# Substitutions in a nanobody against an ABM domain-containing protein

The target was a bacterial ABM domain-containing protein.

Target sequence: MVDNCVSIHPYFVIKPGCSDQFREVCKKFISKTSSEQGCLYYGFSFAGHQAFCREGYVDADAALLHLDNVGVVIQEALQYAEIERLEIHGNADQLDILKEKVAALNPVLFTLEQGFRH

Starting nanobody, numbered sequentially rather than by an antibody scheme: QVQLVETGGGLVQPGGSLRLSCTASGFTDRFVIMNWVRQAPGKGLEWLSGILVSNGNTYYADSVKGRFTISRDNAKNTLYLQMNSLQPDDTAVYFCARSPMLKPRGEYDYWGQGTQVTVSS

Folding the sequences together gives this model.
Amino acid sequence: MVDNCVSIHPYFVIKPGCSDQFREVCKKFISKTSSEQGCLYYGFSFAGHQAFCREGYVDADAALLHLDNVGVVIQEALQYAEIERLEIHGNADQLDILKEKVAALNPVLFTLEQGFRH
Amino acid sequence: QVQLVETGGGLVQPGGSLRLSCTASGFTDRFVIMNWVRQAPGKGLEWLSGILVSNGNTYYADSVKGRFTISRDNAKNTLYLQMNSLQPDDTAVYFCARSPMLKPRGEYDYWGQGTQVTVSS
Repeated sequence: MVDNCVSIHPYFVIKPGCSDQFREVCKKFISKTSSEQGCLYYGFSFAGHQAFCREGYVDADAALLHLDNVGVVIQEALQYAEIERLEIHGNADQLDILKEKVAALNPVLFTLEQGFRH
Repeated sequence: QVQLVETGGGLVQPGGSLRLSCTASGFTDRFVIMNWVRQAPGKGLEWLSGILVSNGNTYYADSVKGRFTISRDNAKNTLYLQMNSLQPDDTAVYFCARSPMLKPRGEYDYWGQGTQVTVSS
């Protein structure tokens, strides 16, 4: 069974005094993402001033549609946080689909070689 | 190789209108914002407007909202700024600039050479 899942791994650092505002923006991310048929899981986790979004998509096209869908919300989030690191994980074929389209985001691409997804 | 070229600057009377163009080439990235930024004589850079290439969403500084309109022609890969009700304090060099979607406003990775707009009697 081929696992075409693409996961996006944004590492946020919340700006001083912006924790409540950033959490309000997270609600907007969830609201816009909840209707995406290609989203497999989506949620925000926090460690002090750090935040992370656990997010996975059925394939590269679904991940790209997500980025289209939330572009406005990302601009709002950047008022209250910075993205310290962005990773995108997927198999070689899926990463080949997206890599040129996301190059300006400067992600670290992790090629999935072994694993499974139920 | 990314290239941005502005055209359409010039001299215009107070209350007048002008349309700036920026032809972009050399990239297929759609998660970028195309921006208009100006620099008045002796002043710093002032962000005016932006458009997210992937979905066409537009953003405006309060100082120009209602007077300036940003748009983009996808087929021509050309960015526009329609400027109406121009006043002398709109006199500046106007730049087209690209920023990645995940970077703060003000972090531009490519710039045009700029076009002069002068509003004067």

All structures and changes in binding were computed predictions, and none was measured at the bench.

## CDR3 and its neighbouring loops

The first variant was I33H/M101N. Binder Ile33, in CDR1, rested on target Gln75, while Met101, in CDR3, lay against target Ile74 and Leu105 and hydrogen-bonded through its backbone to Gln75. Against the starting design, which served as the first template, the pair was predicted to give a poorer binder. No reliable pose emerged, but polar side chains may have suited these packing roles badly.

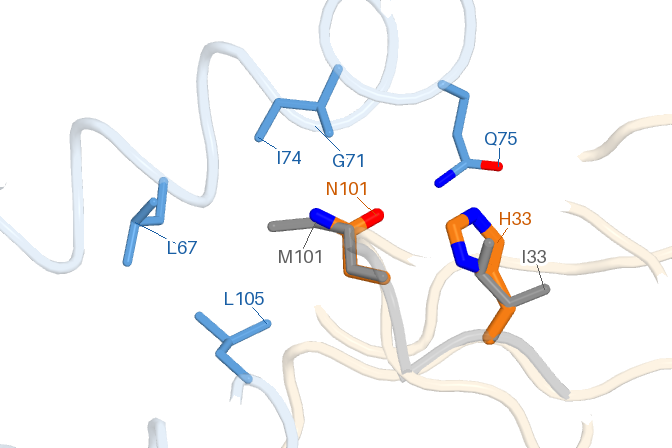
M101N and I33H overlaid on the template's pose near target Ile74, Gln75 and Leu105, with old side chains gray, new ones orange and target residues blue. Dashes in these pictures mark polar contacts in a single prediction; the text counts only contacts that most of the models share.

F31R/Y59F/L102D changed binder Phe31, which sat among target Leu64, Leu67, Asp68, Val102 and Leu105; Tyr59, which grazed target Gly71, Val72 and Gln75; and Leu102, which met target Ile74, Ile83, Leu86 and Leu105. Predicted binding was lower, and the nanobody could not be placed with confidence. Burying charges in a largely hydrophobic surface was a likely cost.

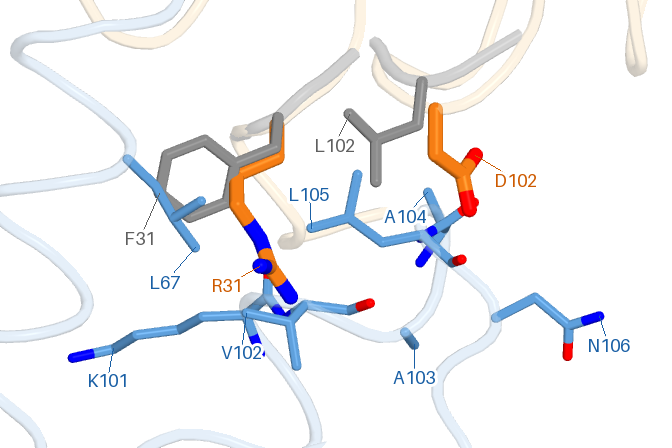
F31R and L102D overlaid on the template's pose near target Leu67, Val102 and Leu105.

P100K/M101S/L102F replaced binder Pro100, which brushed target Ala104, and the neighbours that covered target Ile74 and Leu105. The modelled complex appeared less stable than the template. Without a dependable pose, contacts offered no explanation.

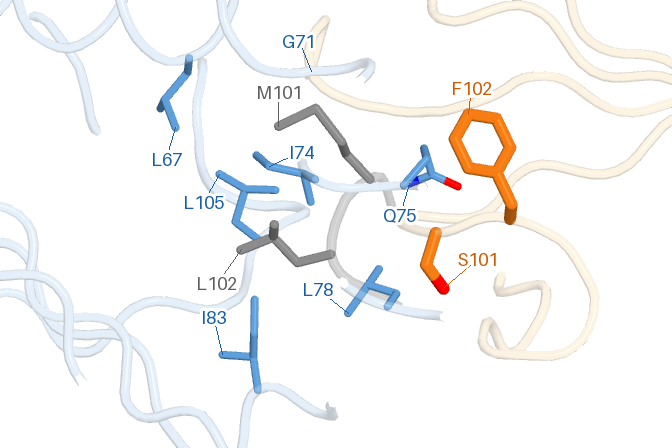
L102F and M101S overlaid on the template's pose near target Ile74, Ile83 and Leu105.

L102M changed only the binder leucine facing target Ile74, Ile83, Leu86 and Leu105. The interface was predicted to become stronger, and this variant became the template. Met102 kept Ile83 and Leu105, and the backbones of binder Pro100 and Lys103 gained hydrogen bonds to target Gln75. Meanwhile, binder Leu52 left target Gly71, and binder Arg30 neared the like-charged target Lys101. The flexible, unbranched methionine may have let CDR3 settle more favorably.

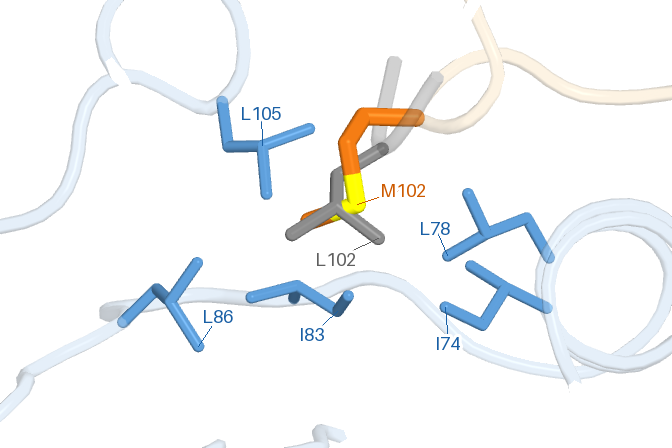
L102M beside target Ile74, Ile83, Leu86 and Leu105.

## CDR2 and CDR3 along the target's helical face

L52R/M101G altered binder Leu52 in CDR2, now against target Asp68, and Met101, now across target Leu67, Gly71, Ile74 and Leu105. Against the template, it was predicted to be a far poorer binder. Its placement was uncertain, but glycine removed a hydrophobic side chain from the heart of the site, a plausible contributor.

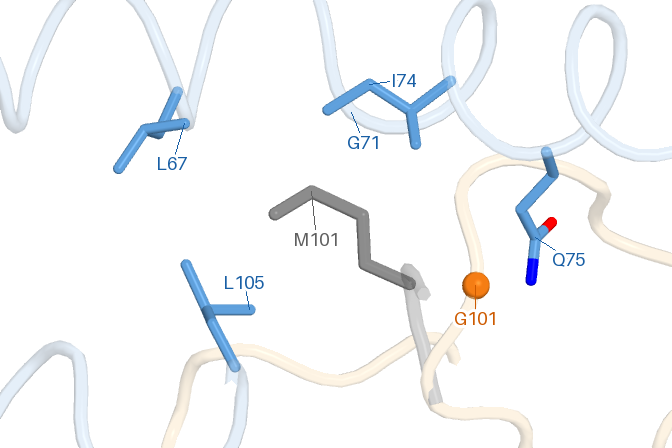
M101G overlaid on the template's pose near target Leu67, Gly71, Ile74 and Leu105.

R30Y/L52F/M101Y put aromatic rings at those same positions and at binder Arg30, which formed a salt bridge with target Asp68 close to target Lys101. Predicted binding was higher, and all three substitutions were carried forward. Tyr30 leaned on Lys101, Phe52 covered target Gly71, Val72 and Gln75, and Tyr101 met Gly71 and Leu105, its backbone bonding to Gln75. Binder Pro100 lost its Gln75 bond, and binder Pro104 left target Leu78. Relieved repulsion and broader packing may both have helped.

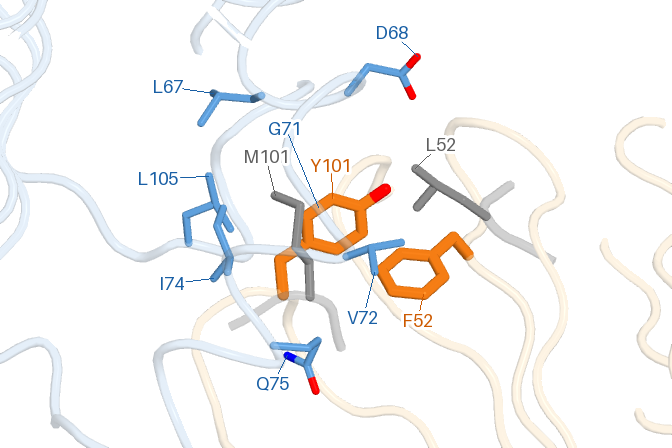
M101Y and L52F beside target Gly71, Val72, Gln75 and Leu105.

N57E/P100G changed marginal contacts: binder Asn57 skimmed target Val72, and Pro100 skimmed target Gln75 and Ala104. The modelled complex appeared more stable than the template and replaced it. Glu57 settled against Val72, Gly100 only grazed Gln75, and binder Tyr59 gained packing and a hydrogen bond with Gln75. A small shift of the loops may explain the gain, though neither substitution was isolated.

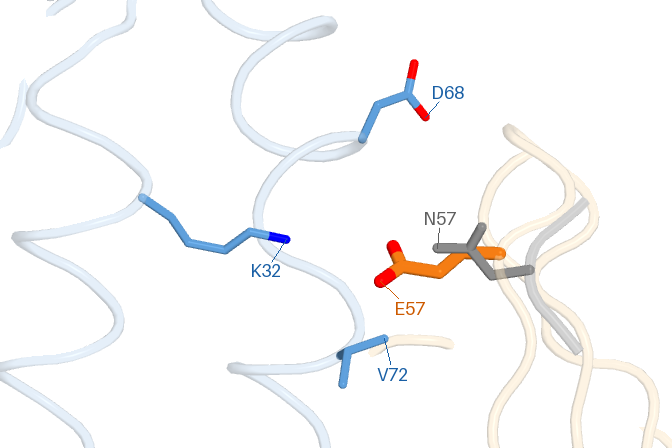
N57E beside target Lys32, Asp68 and Val72.

Y59R replaced the binder tyrosine that had just engaged target Gln75. The interface was predicted to become neither stronger nor weaker, and the template stayed. Arg59 lay against target Val72 instead, suggesting that the tyrosine's contacts were replaceable.

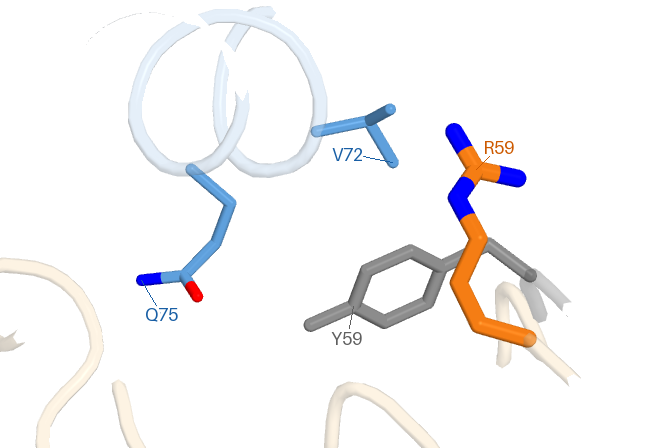
Y59R beside target Val72 and Gln75.

Y101A/M102F changed binder Tyr101, by now hydrogen-bonded to the backbone of target Leu67 and Gly71 and also touching Ile74 and Leu105, and binder Met102, which met target Ile74, Ile83, Leu86 and Leu105. The prediction was a poorer binder than the template. Ala101 kept only its backbone bond to target Gln75. Phe102 additionally reached Leu67, and binder Glu57 gained a salt bridge with target Lys32, but these apparently did not offset the lost packing.

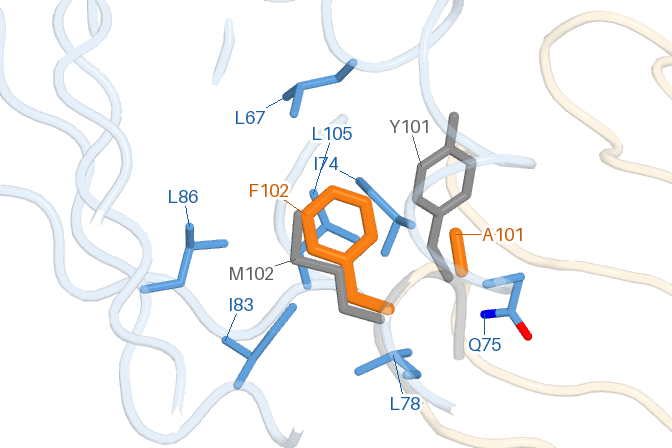
M102F and Y101A beside target Leu67, Ile74, Ile83, Leu86 and Leu105.

N55R/K103G replaced binder Asn55, hydrogen-bonded to the backbone of target Asp68, and binder Lys103, whose backbone bonded to target Gln75. Computed binding was lower. Arg55 kept the Asp68 bond and added one to target Asn69 but came near target Lys32, while Gly103 lost the Gln75 bond. Charge repulsion or a looser CDR3 could have been responsible.

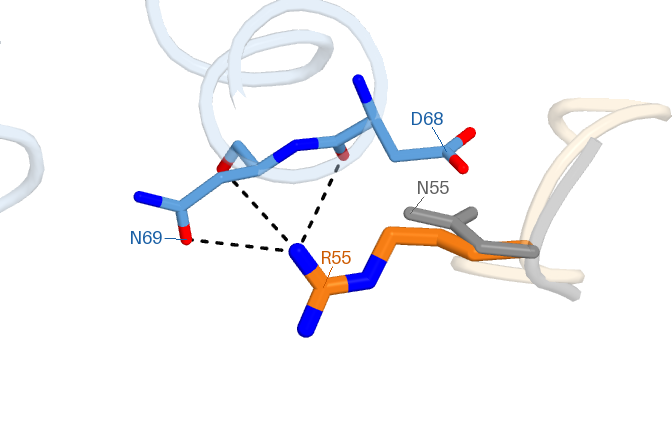
N55R beside target Asp68 and Asn69.

## The hydrophobic patch and its rim

Y30L/E57W/M102I altered binder Tyr30, which touched target Lys101 and hydrogen-bonded to Asp68; Glu57, on target Val72; and Met102, on target Ile74, Ile83, Leu86 and Leu105. The modelled complex appeared far less stable than the template. Leu30 and Trp57 stayed on Lys101 and Val72, but Ile102 reached only Ile83 and Leu105. Despite new hydrogen bonds from CDR1 to the target backbone, the Asp68 bond was gone, as were those from binder Tyr101 to target Gly71 and binder Lys103 to target Gln75. Isoleucine, branched close to the backbone, may have unsettled CDR3.

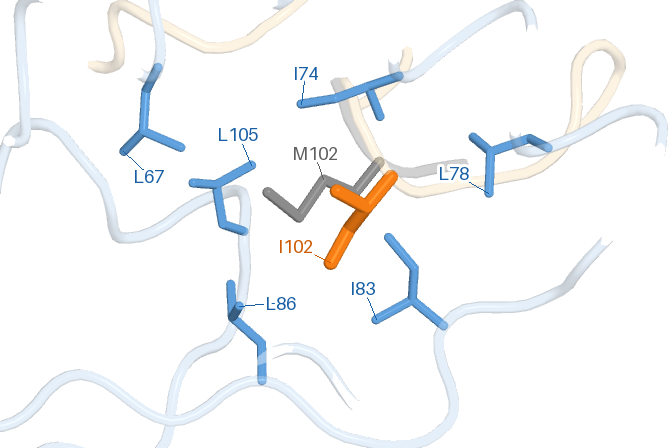
M102I beside target Ile74, Ile83, Leu86 and Leu105.

Y59R/Y101M replaced binder Tyr59, on target Gln75, and Tyr101, on target Leu67, Gly71, Ile74 and Leu105. The interface was predicted to become stronger, and both substitutions entered the template. Arg59 only brushed Gln75. The restored Met101 lay on Leu67, Gly71 and Leu105, keeping the backbone bond to Gln75 but not tyrosine's other hydrogen bonds. Since Y59R alone had been neutral, Y101M probably drove the gain, alone or together with Arg59, although the contacts did not show why.

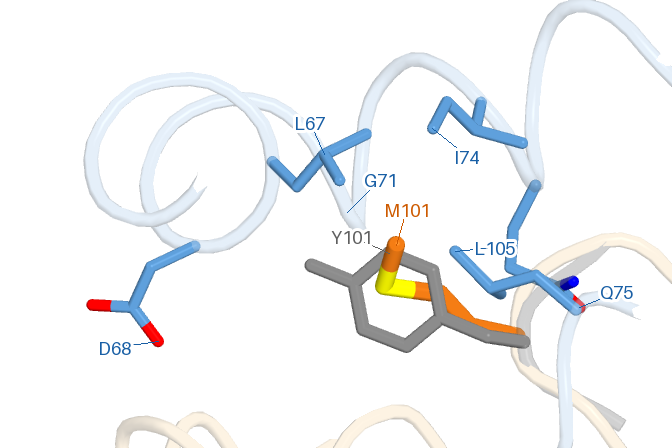
Y101M beside target Leu67, Gly71, Gln75 and Leu105.

E57W/M101H changed binder Glu57, on target Val72, and Met101, on target Leu67, Gly71 and Leu105. Against the template, it was predicted to leave a far poorer binder. Trp57 touched target Lys32 and Val72, while His101 no longer reached Leu67. Histidine's polarity may have hurt, but tryptophan at 57 had now accompanied two large losses and was also suspect.

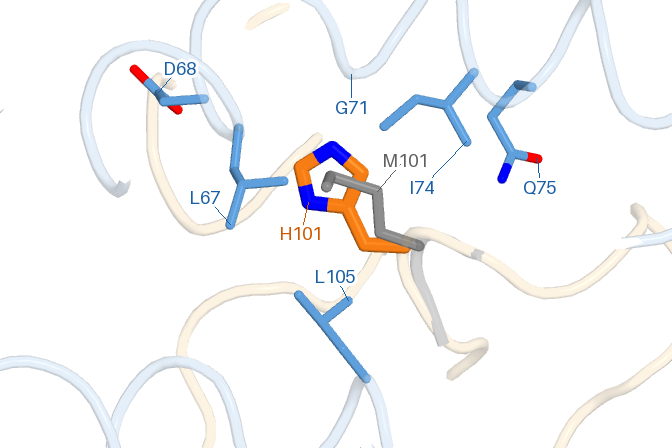
M101H beside target Leu67, Gly71, Gln75 and Leu105.

D29I/S54N/G100L replaced binder Asp29, against target Ala104; Ser54, hydrogen-bonded to target Asp68; and Gly100, just touching target Gln75. Predicted binding was much lower. No trustworthy pose was found, so the cause remained open.

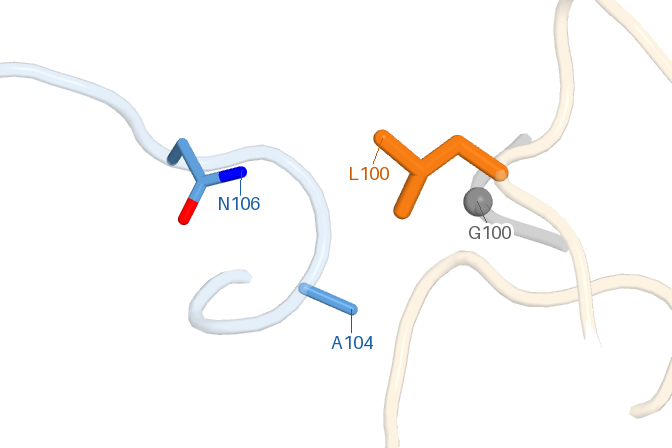
G100L overlaid on the template's pose near target Ala104 and Asn106.

M102Q put an amide of similar length where the binder methionine met target Ile74, Ile83, Leu86 and Leu105. The modelled complex appeared less stable than the template. Gln102 hydrogen-bonded to the backbone of target Ala104 and Leu105 but gave up Ile74, Ile83 and Leu86, while binder Pro104 regained target Leu78. The position seemed to need hydrophobic character as well as reach.

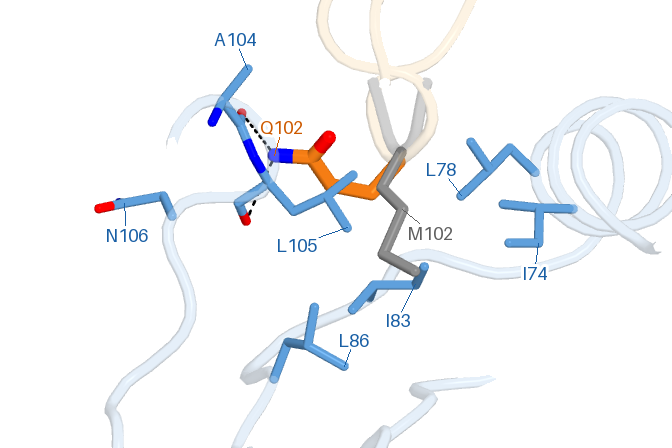
M102Q beside target Ile74, Ile83, Leu86, Ala104 and Leu105.

I33L/R59N changed binder Ile33, which rested on target Gln75, and Arg59, which grazed it. The interface was predicted to become weaker. Leu33 still met Gln75, and Asn59 made no lasting contact. These small differences did not clearly explain the loss.

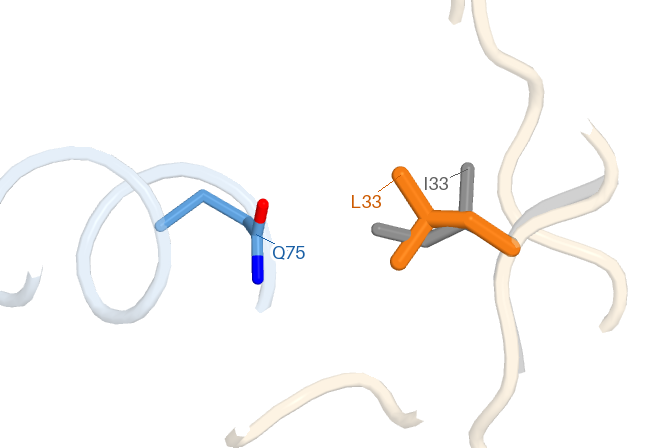
I33L beside target Gln75.

G100P/K103T altered binder Gly100, lightly touching target Gln75, and Lys103, bonded to it through the backbone. The binder was predicted to be essentially unchanged, and the template was kept. Pro100 rested on target Ala104, and Thr103 preserved the Gln75 bond, which apparently did not depend on lysine's side chain.

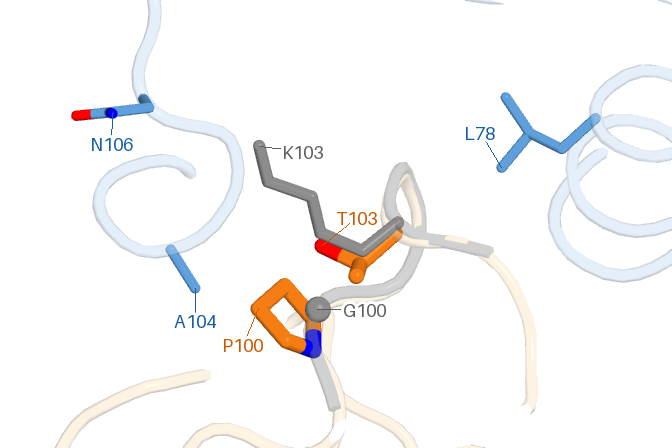
K103T and G100P beside target Leu78, Ala104 and Asn106.

Y30E/N55K replaced binder Tyr30, against target Lys101, and Asn55, which touched target Asp68 and bonded to its backbone. Computed binding was lower. Glu30 met Lys101 without forming a salt bridge, and binder Asp29 gained a bond to the backbone of target Ala104. Lys55 stayed on Asp68 but, like arginine before it, approached target Lys32. That repulsion or the loss of the aromatic ring could account for the decline.

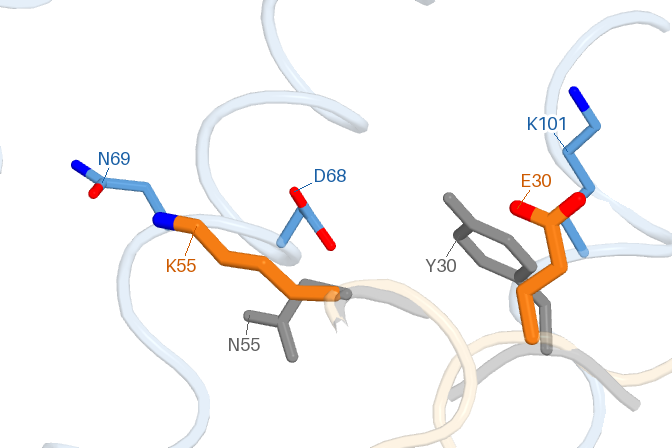
N55K and Y30E beside target Asp68, Asn69 and Lys101.

M34L/F52L/M102V changed binder Met34, which had no consistent target contact; Phe52, across target Gly71, Val72 and Gln75; and Met102, on target Ile74, Ile83, Leu86 and Leu105. The modelled complex appeared far less stable than the template. Leu34 stayed out of contact, Leu52 kept only Gly71, and Val102 fell short of Leu86. The smaller side chains probably left the interface underfilled.

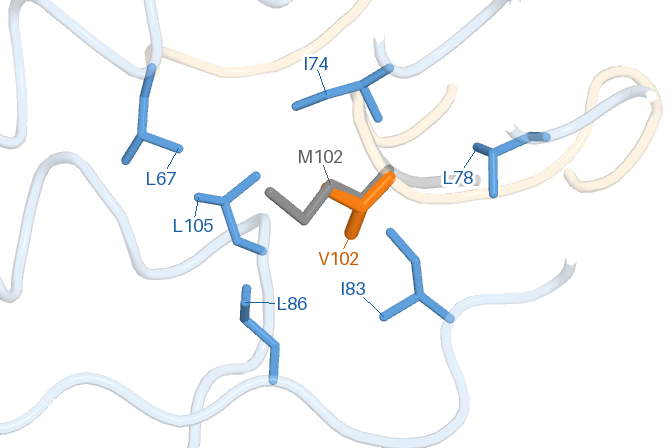
M102V beside target Ile74, Ile83, Leu86 and Leu105.

## The whole interface

The best design was the template reached with Y59R/Y101M. It differed from the start by R30Y/L52F/N57E/Y59R/P100G/L102M and was predicted to bind far better, with a confidently modelled interface.

Final sequence: QVQLVETGGGLVQPGGSLRLSCTASGFTDYFVIMNWVRQAPGKGLEWLSGIFVSNGETRYADSVKGRFTISRDNAKNTLYLQMNSLQPDDTAVYFCARSGMMKPRGEYDYWGQGTQVTVSS

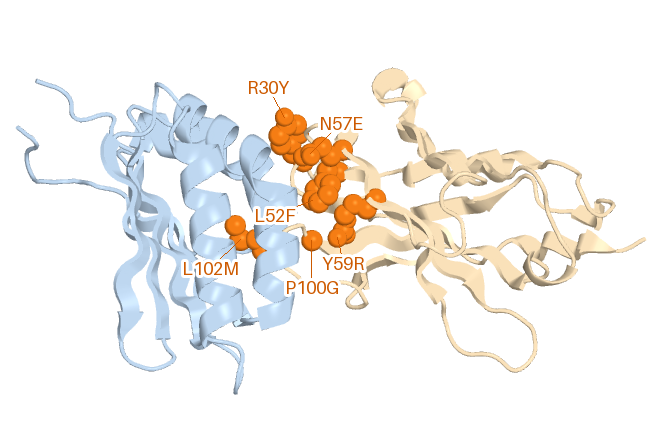
The final complex, with the target pale blue, the binder pale orange and side chains that differ from the start as orange spheres.

The predictions favored a hydrophobic core of binder Phe31, Met101 and Met102, converging on target Leu105 and extending to Leu64, Leu67, Ile74, Ile83 and Leu86. The evidence was clearest at binder position 102, where single substitutions put methionine above both leucine and glutamine. Position 101 also appeared to want a substantial, mostly nonpolar side chain, with tyrosine tolerated and methionine probably preferred.

Around this core, the favored binder had aromatic rings at 30 and 52, against target Lys101 and the Gly71 to Gln75 stretch respectively. It placed Ile33 on target Gln75, Glu57 on target Val72, and the small polar Ser54 and Asn55 at target Asp68, while the CDR3 backbone hydrogen-bonded to Gln75. Binder positions 59, 100 and 103 allowed some variation.

The predictions argued against charges in the core, small or polar residues at 101, and isoleucine or valine at 102. They also disfavored tryptophan at 57 and positive charge at 55, near target Lys32. These cautions came from combined substitutions, so each remains an inference.